The target is a head-tail connector protein from Sphingobacterium: MDYYKNIDKICDMQVSGSDRPVRGVEYQFLSDLAAEPVTLEDFKAHCRVDYNMDDALLSRYLKAARQHLERVAQLSFGERTVRMTALSMVDNWKVMYGPVDTVTAPYTKFGKDIITNSGGTDVTIEYTTKWPIGLPEDIVVAVCRYGAGLYMVRESLVFSVNNVIQEPQKFLDEAEKMVMKYGNVTFL

The starting design is a 90-residue minibinder: SETLEELSKAAAKLKKEGTKDLKKASDKELKKLARELLRLKDKLFDAAFEEDDMSDDEEDQDYFFAGLDNILSALSSIYKVVKERQKKKQ

This is the structural model for those sequences.
């Protein structure tokens, strides 16, 4: 069952030394994450919230933060199934929204996100995602930090009080920076 | 009720027009702009979510995140001006 039509599109490009361009690359999530990487209880502890009246709102902020940071890092923060389609593709393509756990035959993977025999025309590649030793704590903290930033902006820090709080954009930018270091790791 | 597209476009417009000379805006004007941005953020979340499930439509998600980014950017600009004014009062 498809939950998303198209999550991301990649600009067409010519790969140096290849006899074909990369064209029409699109990614789709065929399933939502099996579980949210951060529980509401852990998120509330991070925000130092000890009441329940904002639970629905905090849950929405948490989910929005997770989805945003997944797009920023081009990673899946848990287990799901992803489909990549392309009109034209090269071998050894580094897929988005890994780390790849399994890939559907006849395709084979190398490392966390390279599909070795990805080349061809009218390519469809489906893969599952999984972090072999669990989601890094830095990513968990980043999701919490971004979600907390969304919550703090709602608390109207602009309006009234002693200035001890960082600028909202810096707070959010730090969360994005924390996840970006994982987006470019191919062999670790 | 407003669509995510309408809300996202409203966010872009409010950022562009509302932050066009913040250093000249009064504290009252800055607070009014911040309140408008926060109200728009609430509307954006209400339009994107049913309970705690975000729309799974790609176009909706794009409008949501673009709108949210514009709102947060504008709020950050306001916070910088307010912070600078508070330092000068000390």
């Amino acid at each position: 069952m498809d939950y998303y039509k198209n999550i991301d599109k990649i600009c067409d490009m010519q790969v140096s030394g290849s006899d074909r361009p990369v064209r029409g690359v699109e990614y789709q999530f065929l399933s939502d994450l099996a579980a949210e990487p951060v529980t509401l209880e852990d998120f509330k502890a991070h925000c130092r919230v000890d009441y329940n009246m904002d639970d629905a709102l905090l849950s929405r902020y948490l989910k929005a933060a997770r989805q945003h940071l997944e797009r920023v890092a081009q990673l899946s923060f848990g287990e799901r199934t992803v489909r990549m389609t392309a009109l034209s593709m090269v071998d050894n393509w580094k897929v988005m929204y890994g780390p790849v756990d399994t890939v559907t035959a006849p395709y084979t993977k190398f490392g966390k996100d390279i599909i070795t025999n990805s080349g061809g025309t009218d390519v469809t590649i489906e893969y599952t995602t999984k972090w072999p030793i669990g989601l890094p704590e830095d990513i968990v903290v980043a999701v919490c930090r971004y979600g907390a930033g969304l919550y703090m902006v709602r608390e109207s820090l602009v309006f009234s009080v002693n200035n001890v709080i960082q600028e909202p954009q810096k707070f959010l930018d730090e969360a994005e920076k924390m996840v970006m270091k994982y987006g470019n790791v191919t062999f670790l | 009720s407003e669509t995510l597209e309408e809300l996202s476009k409203a966010a872009a417009k409010l950022k562009k027009e509302g932050t066009k000379d913040l250093k000249k805006a009064s504290d009252k004007e800055l607070k009014k702009l911040a309140r408008e941005l926060l109200r728009l953020k609430d509307k954006l979340f209400d339009a994107a979510f049913e309970e705690d499930d975000m729309s799974d439509d790609e176009e909706d998600q794009d409008y949501f995140f673009a709108g949210l980014d514009n709102i947060l950017s504008a709020l950050s600009s306001i916070y910088k001006v307010v912070k600078e004014r508070q330092k000068k009062k000390q």

The site has a helical face where the target's R60, K63 and R71 flank Y61, A64 and Q67. Beside it lies a more hydrophobic patch around target L150, V153 and L157, leading into a loop that runs from F159 to E167. The binder covers both with its second and third helices and the loop between them. All structures and outcomes here are computational predictions, and none has been tested in an experiment. Each step changes the best design so far, called the reference, and is compared with it.

## Step 1: K31E and S76L

With K31E and S76L, the binder is predicted to bind more tightly. On helix 3, serine 76 touched only target Q169, while leucine also reaches P168, whose ring suits a nonpolar partner. On helix 2, residue 31 stays against target F159 but gives up a hydrogen bond to its backbone. The added packing may explain the gain, though neither change is tested alone. Both enter the reference.

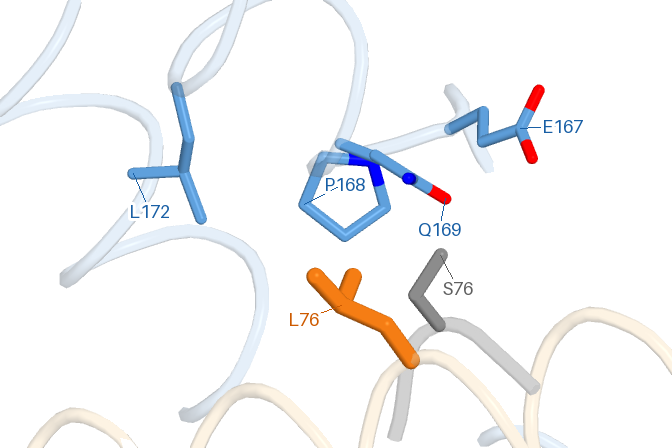
S76L near target P168 and Q169, with the old side chain gray, the new one orange and target residues blue. The close-ups each come from a single predicted structure, whose polar contacts are dashed; the discussion ignores those that don't recur across predictions.

## Step 2: M54T and Q86Y

M54T and Q86Y sharply reduce predicted binding. The binder's loop methionine lay across target A64 and Q67, and the shorter threonine finds no lasting partner. On helix 3, residue 86 trades a hydrogen bond to the target S160 backbone for a glancing touch on V161. The binder shifts, and its loop loses polar contacts with target R60 and K63. M54 may be anchoring that loop. Neither change is kept.

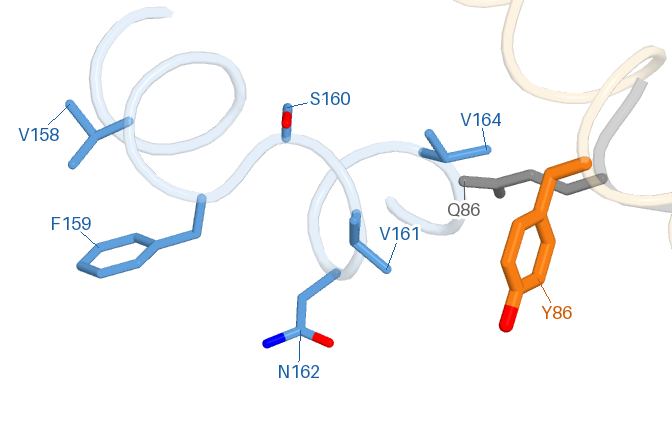
Q86Y beside target S160, V161 and N162.

## Step 3: D56T and Q61M

Predicted binding improves with D56T and Q61M. In the binder's loop, aspartate 56 only grazed target Y3, whereas threonine settles against F29 and D32. A neutral side chain with a methyl group plausibly suits an aromatic ring and an acid better. The backbone of binder S55 also gains a hydrogen bond to target Q67. Residue 61, on helix 3, makes only light contact before and after. Both changes are carried forward.

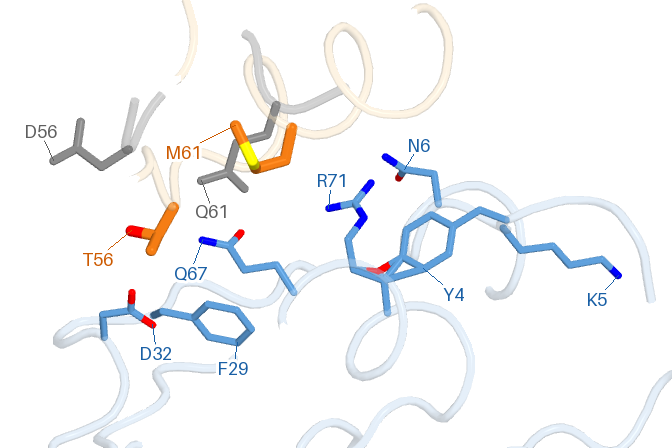
D56T and Q61M with target F29, D32, Q67 and R71.

## Step 4: K41R and D62E

The design carrying K41R and D62E is predicted to bind more weakly. On helix 2, lysine 41 rested on target Y61 and hydrogen-bonded to the L150 backbone. Arginine hydrogen-bonds to Y61 but brings its charge close to target R154, which loses its salt bridge with binder D42. On helix 3, the longer acid at 62 no longer pairs with target R71. Both changes conserve charge, yet salt bridges break, probably because geometry matters too. The reference stands.

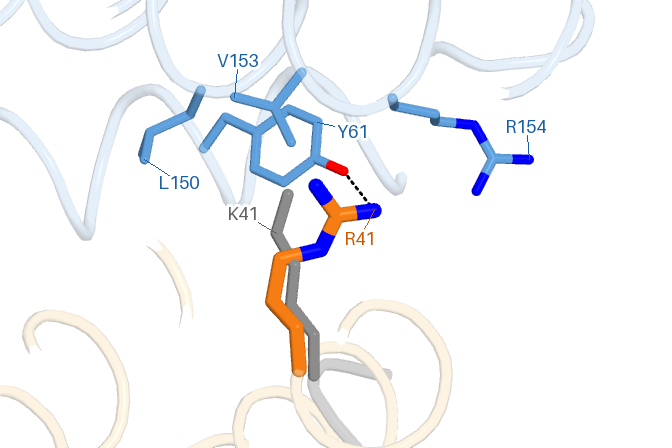
K41R among target Y61, L150 and R154.

## Step 5: D46E and L72Q

D46E and L72Q leave predicted binding essentially unchanged. The acid on helix 2 still pairs with target R60, perhaps because both side chains can flex. On helix 3, glutamine lies against target L150 and V153 as leucine did, so some polarity seems acceptable there. Neither change is adopted.

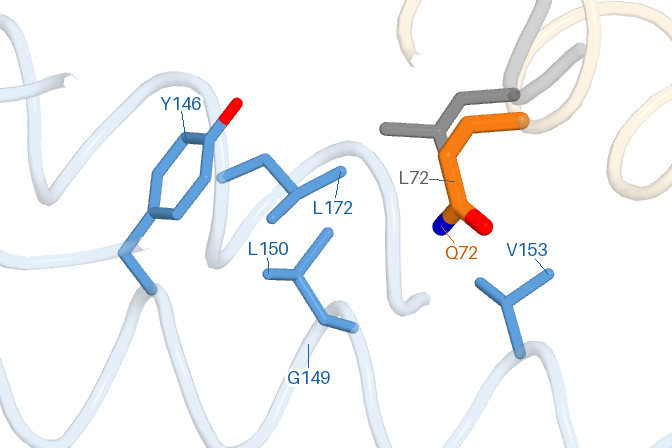
L72Q facing target L150 and V153.

## Step 6: F49Y and Y79F

After F49Y and Y79F, the binder is predicted to bind much more weakly. Loop residue 49 moves from target R60 and K63 to K63 and A64, and now hydrogen-bonds to Q67. Meanwhile binder S55 loses its own bond to Q67, and binder M54 leaves target A64. On helix 3, phenylalanine 79 keeps target S156 and L157 and adds V153 and P168. The disturbed loop therefore looks the likelier cause. Both changes are dropped.

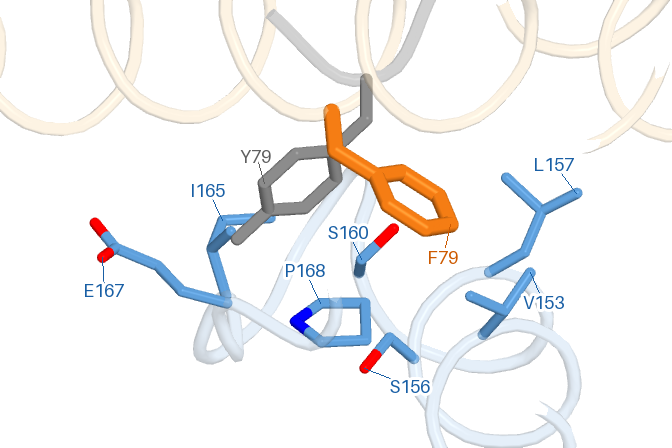
Y79F with target V153, S156, L157 and P168.

## Step 7: M61E and D62E

M61E and D62E, neighbours on helix 3, greatly reduce predicted binding. The salt bridge to target R71 simply passes from binder residue 62 to 61, leaving E62 without a stable partner. The binder's loop also loses contacts with target A64, Q67 and F29, which a relocated ion pair apparently cannot make up for. The reference is retained.

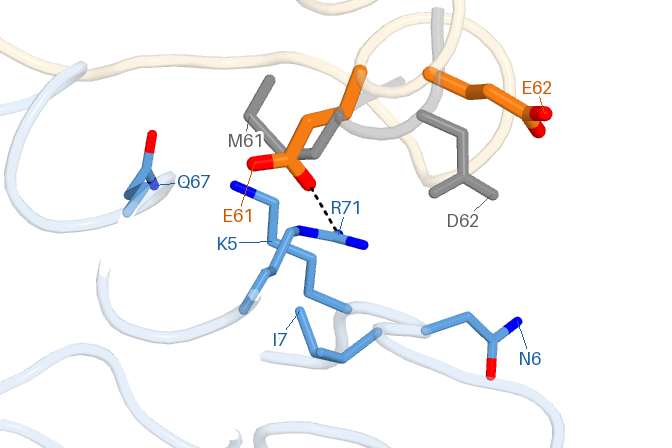
M61E and D62E near target Q67 and R71.

## Step 8: D52E and M61E

Predicted binding is strongly reduced by D52E and M61E. Binder E61 forms salt bridges with target K5 and R71, and loop residue 52 keeps its backbone bond to target K63 while reaching S59. However, binder T56 leaves target F29 and D32 for K5, and binder S55 lets go of target Q67. Both designs with glutamate at 61 rearrange the loop, suggesting that this charge costs more than it brings. Neither change survives.

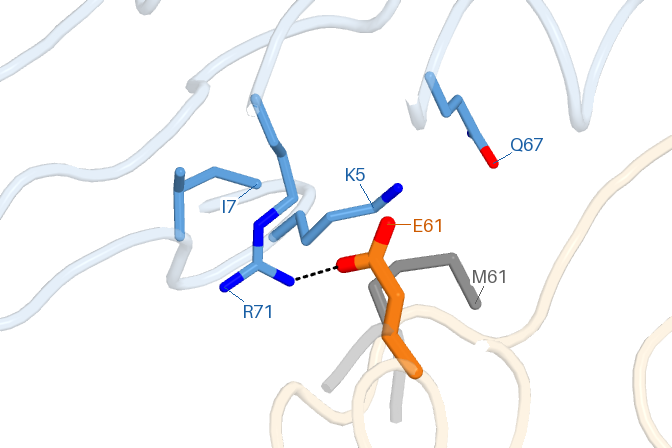
M61E with target K5, Q67 and R71.

## Step 9: K41M and Y79M

K41M and Y79M give a design predicted to bind more tightly. Methionine 41 stays against target Y61, shedding lysine's hydrogen bond but also a positive charge near target R154. At binder position 79, tyrosine touched target S156 and L157, whereas methionine fits among V153, L157, V164 and P168. A flexible nonpolar chain seems well matched to that cluster, although either change could supply the gain. Both join the reference.

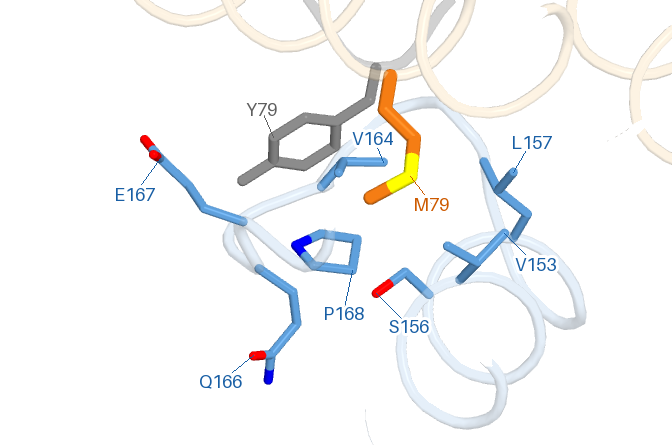
Y79M among target V153, L157, V164 and P168.

## Step 10: D42E and M79A

With D42E and M79A, predicted binding is reduced. On helix 2, glutamate fails to keep the aspartate's salt bridge to target R154. Alanine 79 is too short to fill the methionine's place and only brushes target V164. Either loss could account for the result, and the reference stays.

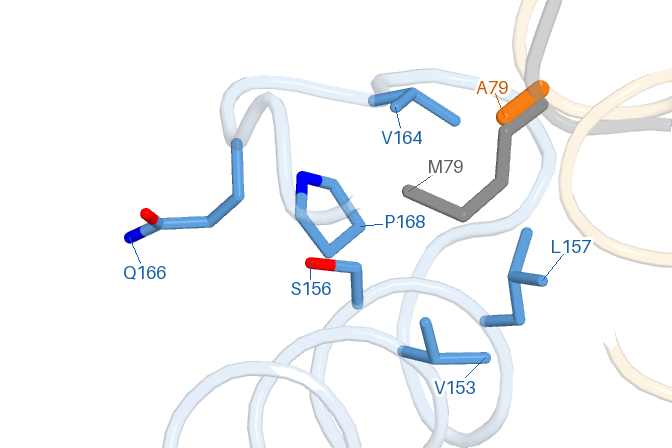
M79A beside target V153, L157, V164 and P168.

## Step 11: L30K and Q86K

L30K and Q86K make little difference to predicted binding. Residue 30, on helix 2, skims target V161 either way. Lysine 86 loses glutamine's hydrogen bond to the target N162 backbone and sits loosely by N162 and N163, so that bond appears to matter little. The changes are set aside.

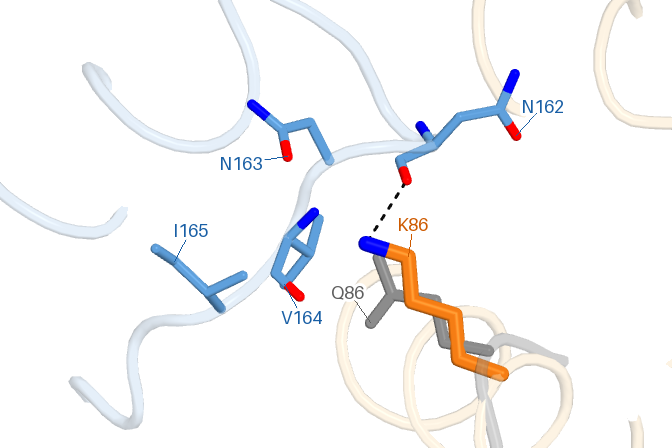
Q86K next to target N162 and N163.

## Step 12: F45M and F49Y

The binder with F45M and F49Y is predicted to bind far more weakly. On helix 2, methionine 45 meets the same target residues as phenylalanine: R60, Y61 and A64. Tyrosine 49 again hydrogen-bonds to target Q67, and again binder S55 loses Q67 and binder M54 loses target A64. The repeat suggests that the hydroxyl competes with the loop backbone, though removing the ring at 45 may also hurt. Both are discarded.

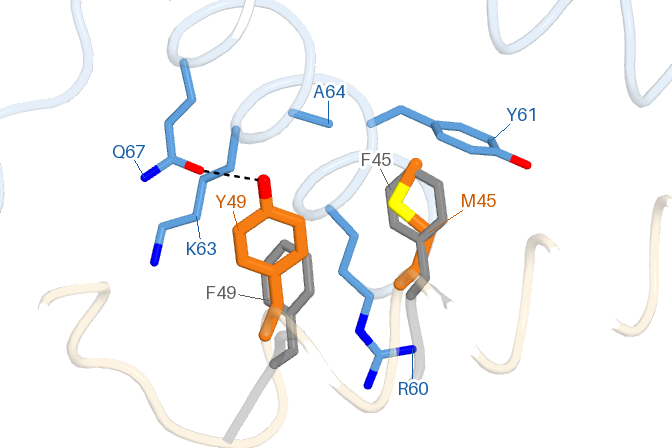
F45M and F49Y against target R60, Y61, K63, A64 and Q67.

## Step 13: E31R and K83F

Predicted binding is about the same with E31R and K83F. Binder residue 31 goes from resting on target V161 to grazing S160. On helix 3, lysine 83 lay along target V164 and formed a salt bridge with E167, and phenylalanine holds neither contact. These contacts appear dispensable, perhaps because they lie at the exposed rim. The reference is unchanged.

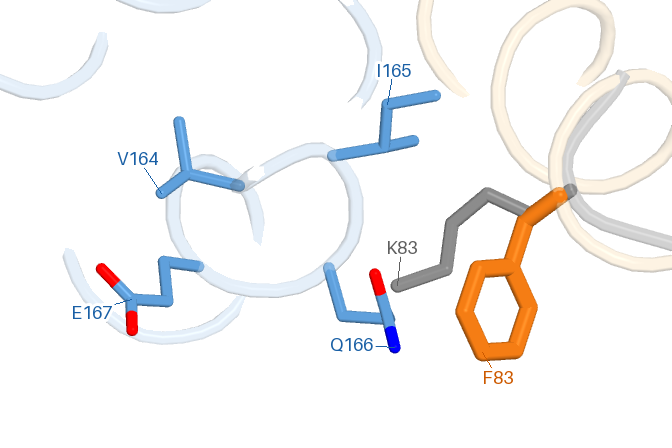
K83F near target V164 and E167.

## Step 14: D27L and M79L

D27L and M79L leave predicted binding roughly level. Residue 27, on helix 2, loses only faint contact with target V161 and N162. Leucine 79 sits on target S156 and L157, a narrower footprint than methionine's, but binder L76 regains target P168, which may compensate. Neither change is taken up.

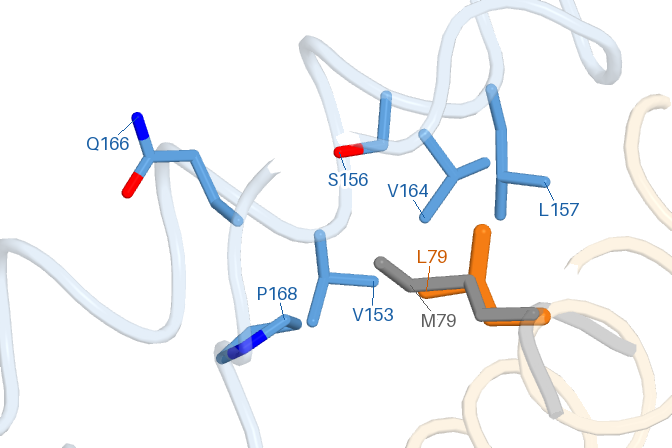
M79L with target S156, L157 and P168.

## Step 15: D42R and K83W

D42R and K83W reduce predicted binding by a wide margin. Reversing the charge at binder position 42 removes the salt bridge to target R154, and the arginine lies on L157 instead. Tryptophan 83 has no lasting contact, and the binder adopts a different pose. Since losing K83's contacts was tolerated in step 13, repulsion from R154 is the likelier cause, though tryptophan's bulk may contribute. The reference holds.

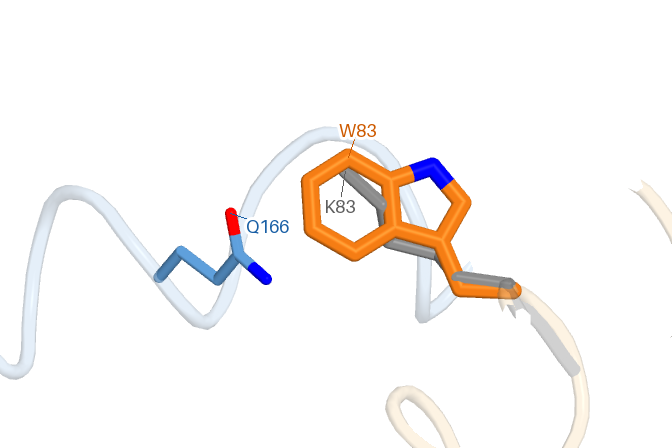
K83W with target Q166, the old binder laid onto the new pose.

## The final design

The best design comes from step 9. It carries K31E, K41M, D56T, Q61M, S76L and Y79M, and is predicted to bind far more tightly than the start, with a confidently modelled interface.

Its sequence is: SETLEELSKAAAKLKKEGTKDLKKASDKELEKLARELLRLMDKLFDAAFEEDDMSTDEEDMDYFFAGLDNILSALLSIMKVVKERQKKKQ

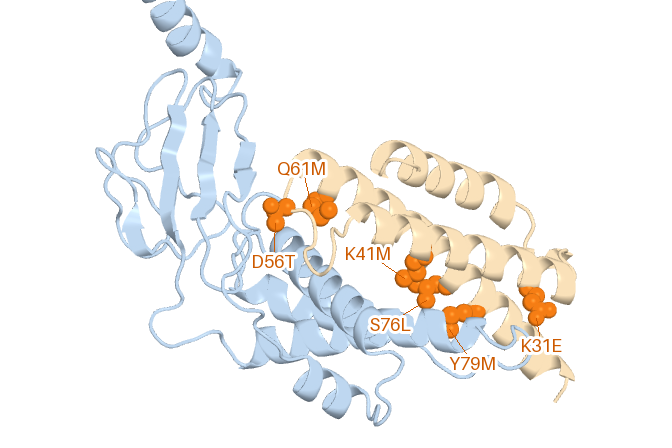
The final complex, with the target pale blue, the binder pale orange and side chains that differ from the start as orange spheres.

## What this target wants

Along the target's R60 to R71 helix, the predictions favor keeping binder F45, F49 and M54, with the untested F64 and F65 alongside. They also favor a loop that places T56 on target F29 and D32 and bonds the S55 backbone to target Q67. Most large drops in predicted binding accompany a disturbance of this loop.

Elsewhere they favor nonpolar binder side chains: methionine at 41 against target Y61, leucine at 76 by target Q169, and methionine or leucine at 79 on target L157. Aspartates at binder 42 and 62 pair with target R154 and R71 where glutamates do not, while either acid at 46 serves target R60. Binder positions 27, 30, 31, 72, 83 and 86 each tolerate at least one substitution.

Because changes came in pairs, individual effects remain inferences. With that caution, the predictions argue against giving the binder tyrosine at 49, threonine at 54, glutamate at 42, 61 or 62, alanine at 79, or arginine at 41 or 42 beside target R154.